# Designing a nanobody against an anti-sigma factor antagonist

A serine at the start of a helix is the landmark of this site on an anti-sigma factor antagonist from Spirochaetales. An aspartate and a tyrosine lie in the loop before it, and a largely nonpolar surface lies alongside. All structures and binding effects described here come from computer prediction, not from laboratory testing.

Target: MELKIRKQGEIYIIDVSGDMDLYNTNQLKELFMKMLAKNIERFIINLENVSYIDSSGVGTLINIFSTVKQKNLKFYLANVHGTTKKVLELTKLMGFFPIAPSVEEALGAMQ

Starting nanobody: DVQLQASGGGSVQAGGSLRLSCVASQNIVSRYIWGWYRQVPGSQRERVALIVADFIEYAGSVEGRFTISRDNAKNSIYLQMNNLKPEDSAVYYCRAFLRNDYWGQGTQVTVSS

Structure prediction before any mutation:
């Protein structure tokens, strides 16, 4: 898993690349917690380059969004596709997350 | 190839308890998403419980009475069913899904008034 941070105004974009699984998903959670400690309040998680996700990966996304929701912060998933989309559809969790088709649309929705 | 073996069904009186077990033939419990579903003849399968890592969700009709759990070491998922009602009578199926979609063969639960 590779993680890159971009900033657009007050909105922070986390670009996730590779696999989100049992062995690496804690890296994303740790980065998110560090960003919270720096008082970051607007997050986009970009899944465009995610090739595989397991239950730990999905569980991490649920945990992150639940934390954002509890703190009344702003959050979008962008570019939900492939296996990630199939899993969220089958679990009926597509409605659980705020989802945008692209980072550009997520940025627009967070103005 | 993964096979799911569901067991623990049976007949009980209303207010009774049952524990369902689902054993996978391979070690997939920690990586797959798991659910328990039930089906009454003539109806669609209804999801009663879902577990995704540490996230757990129940159908409203069973919340507070049913508990899903897992044991990674035993490659197993469980459904503890307490305070059973006649409306809980159904065939119960375990499901594991991620890349592949696996179903158990079902186990009958019958709750008499």
């Amino acid at each position: 898993m590779e993680l890159k941070i971009r900033k657009q105004g007050e909105i922070y974009i986390i670009d996730v690349s590779g696999d989100m699984d049992l062995y690496n998903t804690n890296q994303l959670k740790e980065l998110f917690m560090k960003m919270l400690a720096k008082n970051i309040e607007r997050f986009i998680i970009n899944l465009e380059n995610v090739s595989y996700i397991d239950s730990s990966g999905v569980g991490t996304l649920i945990n992150i969004f639940s934390t954002v929701k509890q703190k009344n912060l702003k959050f979008y998933l962008a570019n939900v596709h492939g296996t990630t989309k199939k899993v969220l559809e089958l679990t009926k969790l597509m409605g659980f997350f705020p989802i945008a088709p692209s980072v550009e649309e997520a940025l627009g929705a967070m103005q | 190839d993964v096979q799911l073996q569901a067991s623990g069904g049976g007949s009980v009186q209303a207010g009774g308890s049952l524990r369902l077990s689902c054993v996978a033939s391979q070690n997939i419990v920690s990586r797959y998403i798991w659910g328990w579903y039930r089906q009454v003849p003539g109806s669609q399968r209804e999801r009663v419980a879902l577990i995704v890592a540490d996230f757990i969700e129940y159908a409203g009709s069973v919340e507070g009475r049913f508990t899903i759990s897992r044991d990674n070491a035993k490659n197993s998922i469980y459904l503890q069913m307490n305070n059973l009602k006649p409306e809980d009578s159904a065939v119960y199926y375990c499901r594991a899904f991620l890349r592949n979609d696996y179903w158990g063969q079902g186990t009958q639960v019958t709750v008499s008034s």

Numbering runs sequentially along each chain, without an antibody numbering scheme. The landmark serine is target S55. Replacements always belong to the binder, and each trial is compared with the baseline, the best design so far.

## Trial 1: S30D+L50D

In CDR1, S30 makes a backbone hydrogen bond to target S55, while L50 in CDR2 rests on target T91. Relative to the baseline, S30D+L50D makes the predicted interaction much weaker. No reliable binding pose emerges. Burying a charge in place of leucine may be costly, but the two effects cannot be separated.

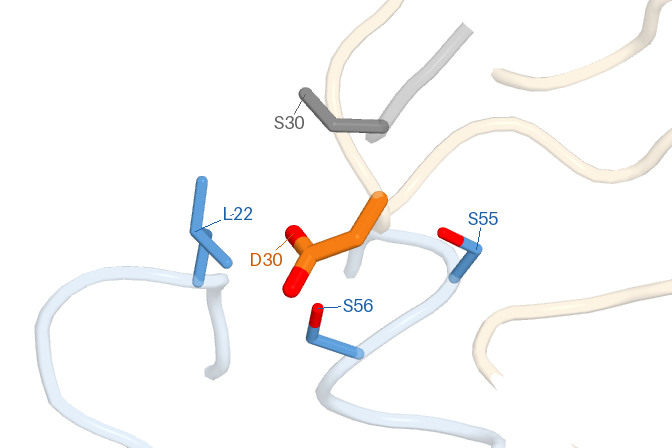
S30D laid onto the earlier pose near target L22, S55 and S56, with the old side chain gray, the new one orange and target residues blue. In every panel, a dashed line is a polar contact in that particular model; a bond that most other predictions lack is treated as absent in the text.

## Trial 2: R31E

R31 in CDR1 forms salt bridges with target D21 and D54 and hydrogen-bonds through its backbone to S55. With R31E, the binder is predicted to underperform the baseline badly. Its placement becomes uncertain, plausibly because the target's aspartates repel glutamate.

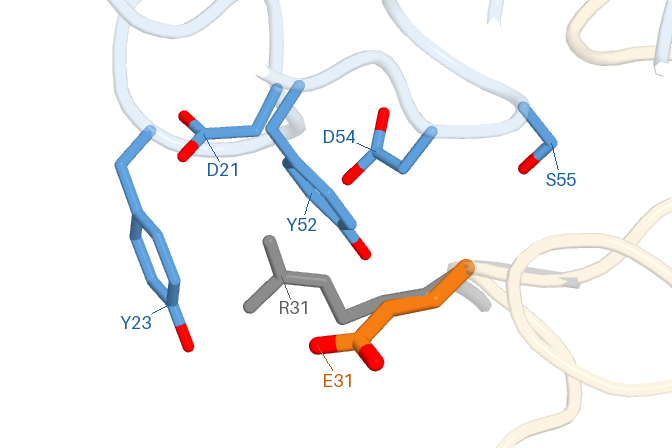
R31E laid onto the earlier pose near target D21, Y52, D54 and S55.

## Trial 3: V52L

Binder V52, in CDR2, nestles against target S55, V58 and I62. V52L is predicted to be highly detrimental to binding. The complex has no dependable pose, which suggests that this spot fits compact valine too closely to accept a longer side chain.

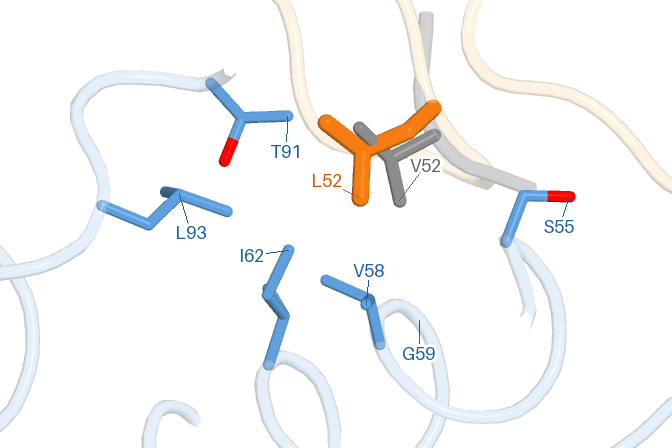
V52L with target S55, V58, G59 and I62.

## Trial 4: A53Y+R95G

A53 in CDR2 grazes target S55, S56 and G59, and R95 in CDR3 brushes target L90. The variant A53Y+R95G is expected to bind far more loosely than the baseline.

The tyrosine reaches target L22 and S56, while the glycine makes no lasting contact. Elsewhere some packing is gained, but binder R31 loses target D21, and binder L50 moves from target T91 to L93. The ring may push the interface out of register, though removing the arginine could also be responsible.

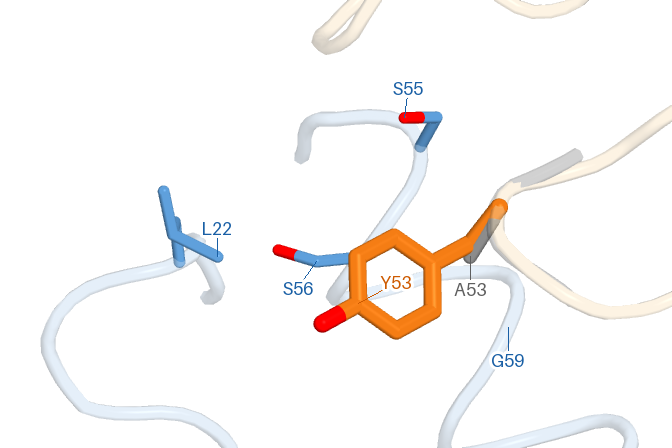
A53Y with target L22, S55, S56 and G59.

## Trial 5: Y32F+N100R

Y32 in CDR1 only skims target S55, and N100 in CDR3 has no persistent contact. Predicted affinity for Y32F+N100R is severely compromised. No trustworthy pose remains, and the sparse original contacts do not explain why.

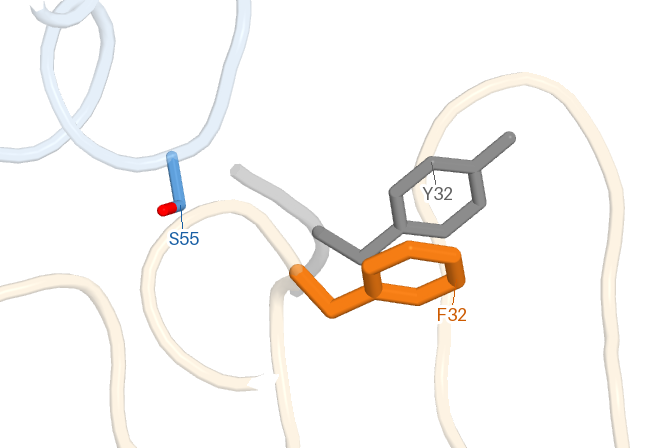
Y32F with target S55.

## Trial 6: R31G+R95Q

This pair replaces binder R31, which engages target D21, D54 and S55, and binder R95, at the edge of target L90. R31G+R95Q yields a binder predicted to grip much less firmly than the baseline. It finds no settled pose. Glycine removes the salt bridges and may loosen CDR1, but the glutamine could contribute too.

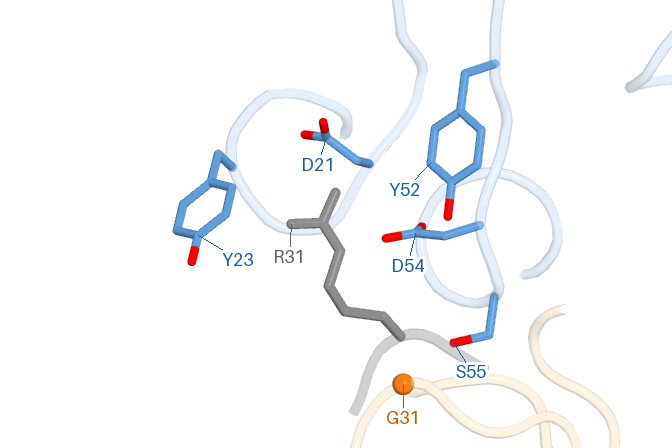
R31G with target D21, Y52, D54 and S55.

## Trial 7: S30T+Y32H

Both binder residues face target S55, S30 with a backbone hydrogen bond and Y32 with a light touch. S30T+Y32H makes the modelled interaction far weaker. Threonine keeps the bond and histidine keeps the touch, so the contacts leave the loss unexplained.

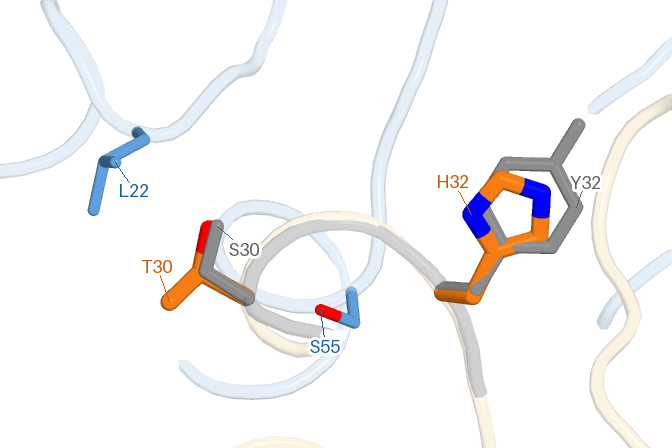
S30T+Y32H with target L22 and S55.

## Trial 8: F55Y+L98G

Binder F55 in CDR2 lies on target I62 and L93, while L98 in CDR3 leans on target Y52 and D54. With F55Y+L98G, the binder falls far short of the baseline in prediction. Its pose is unresolved. Either a hydroxyl against a nonpolar patch or the loss of leucine's packing could account for this.

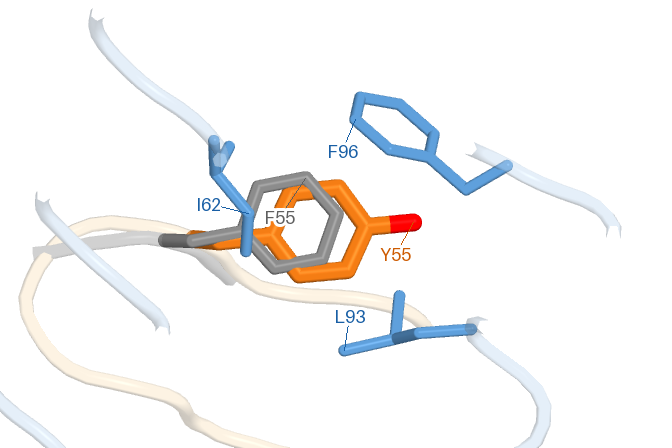
F55Y with target I62, L93 and F96.

## Trial 9: F97L+R99D

In CDR3, F97 covers target L90 and T91, and R99 lies against target Y52. F97L+R99D is predicted to benefit binding, and it becomes the baseline.

Leucine keeps the L90 contact, and aspartate gains a hydrogen bond, involving the backbone, with target K86. Binder I33 adds target V58, while binder R31 loses its D21 salt bridge and binder L98 leaves target Y52. A slimmer residue on the helix may help, as may negative charge near a lysine, but neither is tested alone.

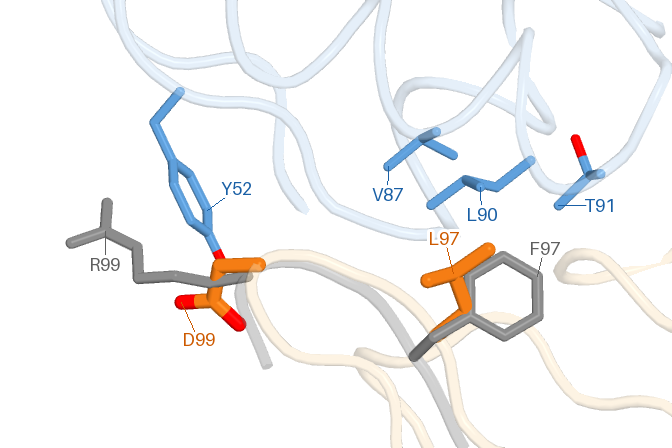
F97L+R99D with target Y52, V87, L90 and T91.

## Trial 10: A53V+L98N

Binder A53 lightly touches target S55, S56 and G59, and binder L98 now rests on target D54. A53V+L98N is expected to bind more loosely than the baseline.

Valine still only grazes the helix. Asparagine keeps D54 and hydrogen-bonds to target Y52. Binder D99 trades its bond with target K86 for packing on Y52, and binder F55 adds target F96. These gains apparently fail to offset the lost bond, the extra bulk at 53 or the polarity at 98.

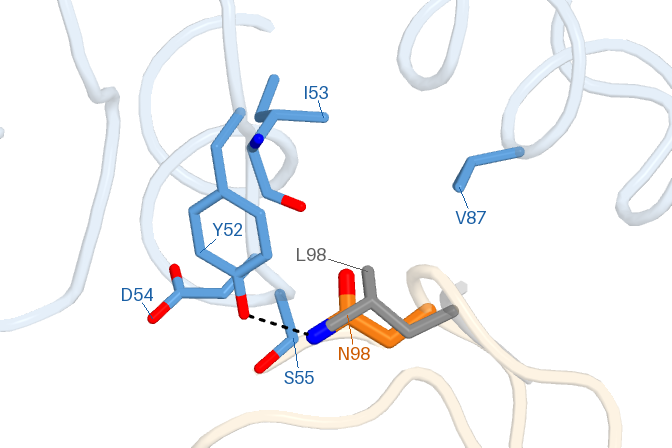
L98N with target Y52, D54 and V87.

## Trial 11: S30L

Binder S30 meets target S55 through a backbone hydrogen bond. Predicted affinity for S30L is improved, and the replacement is carried forward. Leucine retains the same bond, so the serine hydroxyl seems dispensable. No new contact explains the gain, which might come from the shape of CDR1.

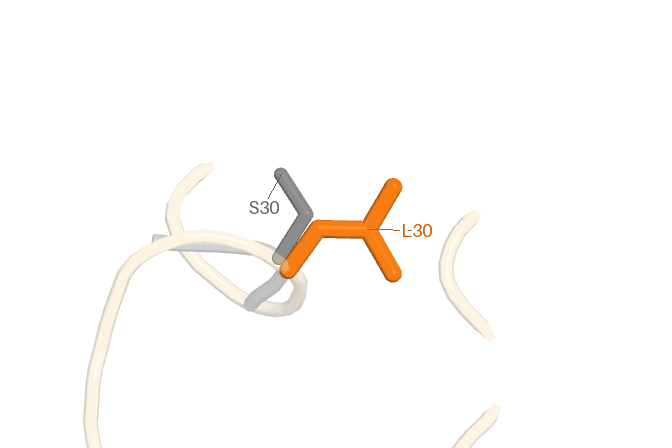
S30L, with no target residue close enough to be drawn.

## Trial 12: R95Y

In this baseline, binder R95 hydrogen-bonds to the backbone of target L90. R95Y yields a binder expected to hold the target far less firmly. No convincing pose is found. Arginine's long, flexible hydrogen-bond donor may suit this position in a way that a rigid ring cannot.

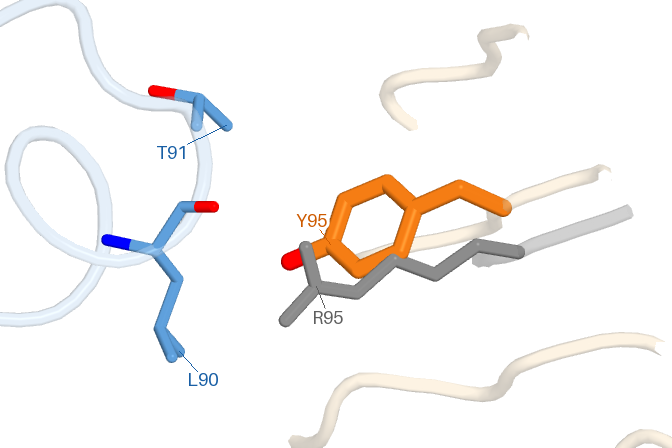
R95Y with target L90 and T91.

## Trial 13: A53I

Binder A53 sits just off target S55, S56 and G59. Relative to the baseline, A53I makes the predicted interaction much weaker. The binder can no longer be placed reliably. This single replacement suggests there is little room against the helix, consistent with the paired trials that put tyrosine and valine here.

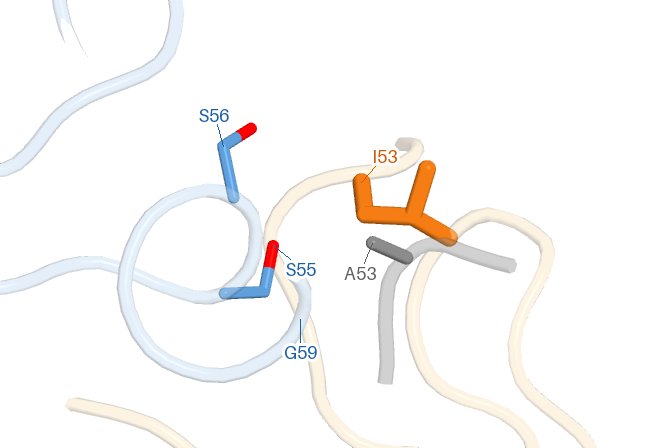
A53I with target S55, S56 and G59.

## Trial 14: L97G+L98V

Binder L97 contacts target L90, and binder L98 contacts target D54. With L97G+L98V, the binder is predicted to underperform by a wide margin.

Glycine has no stable contact, while valine touches target D54 and V87. In the framework, Y37 engages target T91 and K92 as R47 loses its bond to T91. Binder R31 also loses target L22 and D54. Trimming CDR3 probably shifts the binder into a poorer fit.

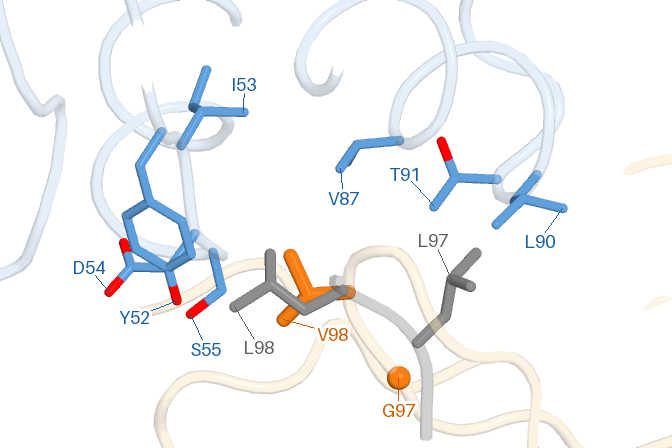
L97G+L98V with target D54, V87, L90 and T91.

## Trial 15: F55L

Binder F55 now lies against target I62. F55L is predicted to be strongly detrimental. Leucine still reaches I62 and binder R31 gains target Y23, but binder L50 loses target L93. The phenyl ring may fill this nonpolar patch in a way that also supports neighboring packing.

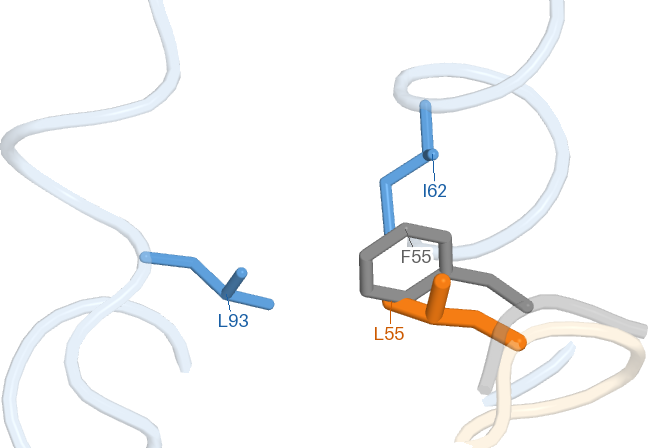
F55L with target I62 and L93.

## Trial 16: L97M+D99E

Binder L97 rests on target L90, while binder D99 now only brushes target T83 and K86. L97M+D99E is expected to bind more tightly and becomes the baseline.

Methionine spans target L90 and T91, whereas glutamate merely skims target Y52. Binder A53 gains a backbone hydrogen bond to target S55, and binder L98 and D101 reach target V87 and L90, respectively. Binder L30 loses its bond to S55, and binder R31 gives up target L22 and D54. Flexible methionine may seat CDR3 better, although glutamate's share is unknown.

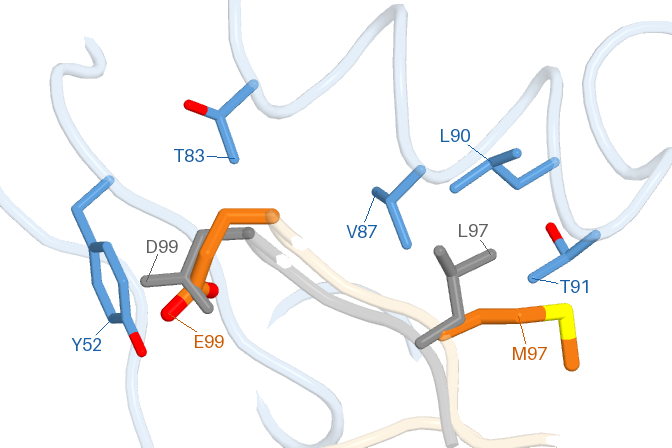
L97M+D99E with target Y52, T83, V87, L90 and T91.

## Trial 17: M97F+L98G

Binder M97 covers target L90 and T91, and binder L98 covers target D54 and V87. Predicted affinity for M97F+L98G is heavily compromised.

Phenylalanine lies on V87 and L90, and glycine loses steady contact. Binder R31 swaps a hydrogen bond with target Y52 for the D54 salt bridge, binder V52 regains target S55, and binder D101 leaves L90. Losing the leucine is a plausible cause, but the ring may contribute.

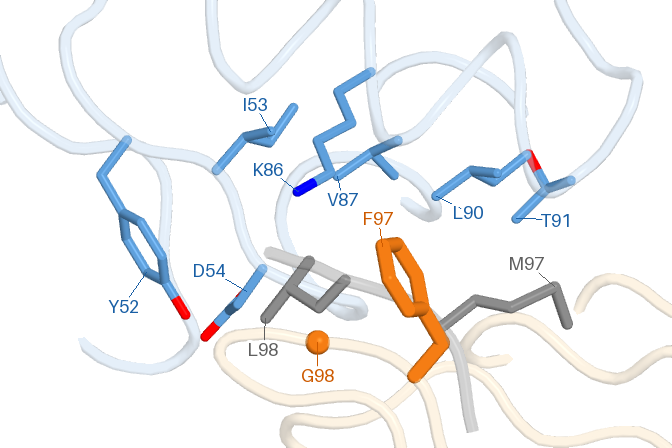
M97F+L98G with target D54, V87, L90 and T91.

## What this target wants

The best design comes from trial 16 and carries S30L+F97M+R99E relative to the start. It is predicted to bind far better than the starting nanobody, with a confidently modelled interface.

Final nanobody: DVQLQASGGGSVQAGGSLRLSCVASQNIVLRYIWGWYRQVPGSQRERVALIVADFIEYAGSVEGRFTISRDNAKNSIYLQMNNLKPEDSAVYYCRAMLENDYWGQGTQVTVSS

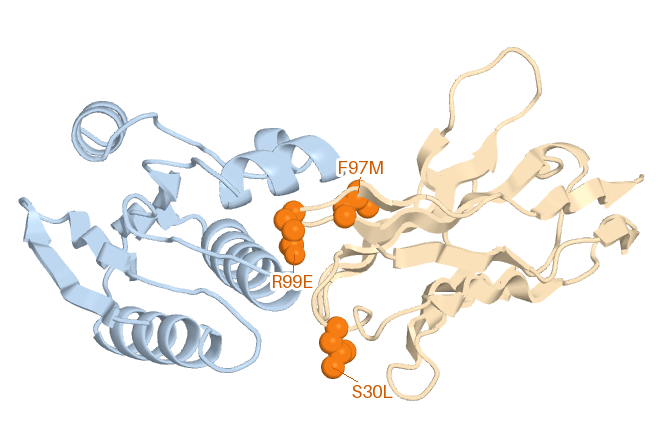
The final complex, with the target pale blue, the binder pale orange and side chains that differ from the start shown as orange spheres.

The predictions favor backbone hydrogen bonds from binder R31 and A53 to target S55, surrounded by closely fitted nonpolar packing. Binder I33, L50, V52 and F55 together cover target V58, I62, T91 and L93. Single replacements support keeping compact valine at 52, small alanine at 53 and phenylalanine at 55.

In CDR3, the favored arrangement is methionine at 97 on target L90 and T91, leucine at 98 on target D54 and V87, and an acidic residue at 99, though this evidence comes from paired replacements. Binder D101 adds packing on L90, and framework R47 bonds to the backbone of T91. The models also prefer leucine at 30 and arginine at 31 and 95, even though R31 ends up hydrogen-bonding to target Y52 without its original salt bridges.

The predictions argue against negative charge at binder position 31, extra bulk at 52 or 53, leucine at 55 and tyrosine at 95. Every variant with glycine in the contacting part of CDR3 also fares poorly, though always alongside another replacement.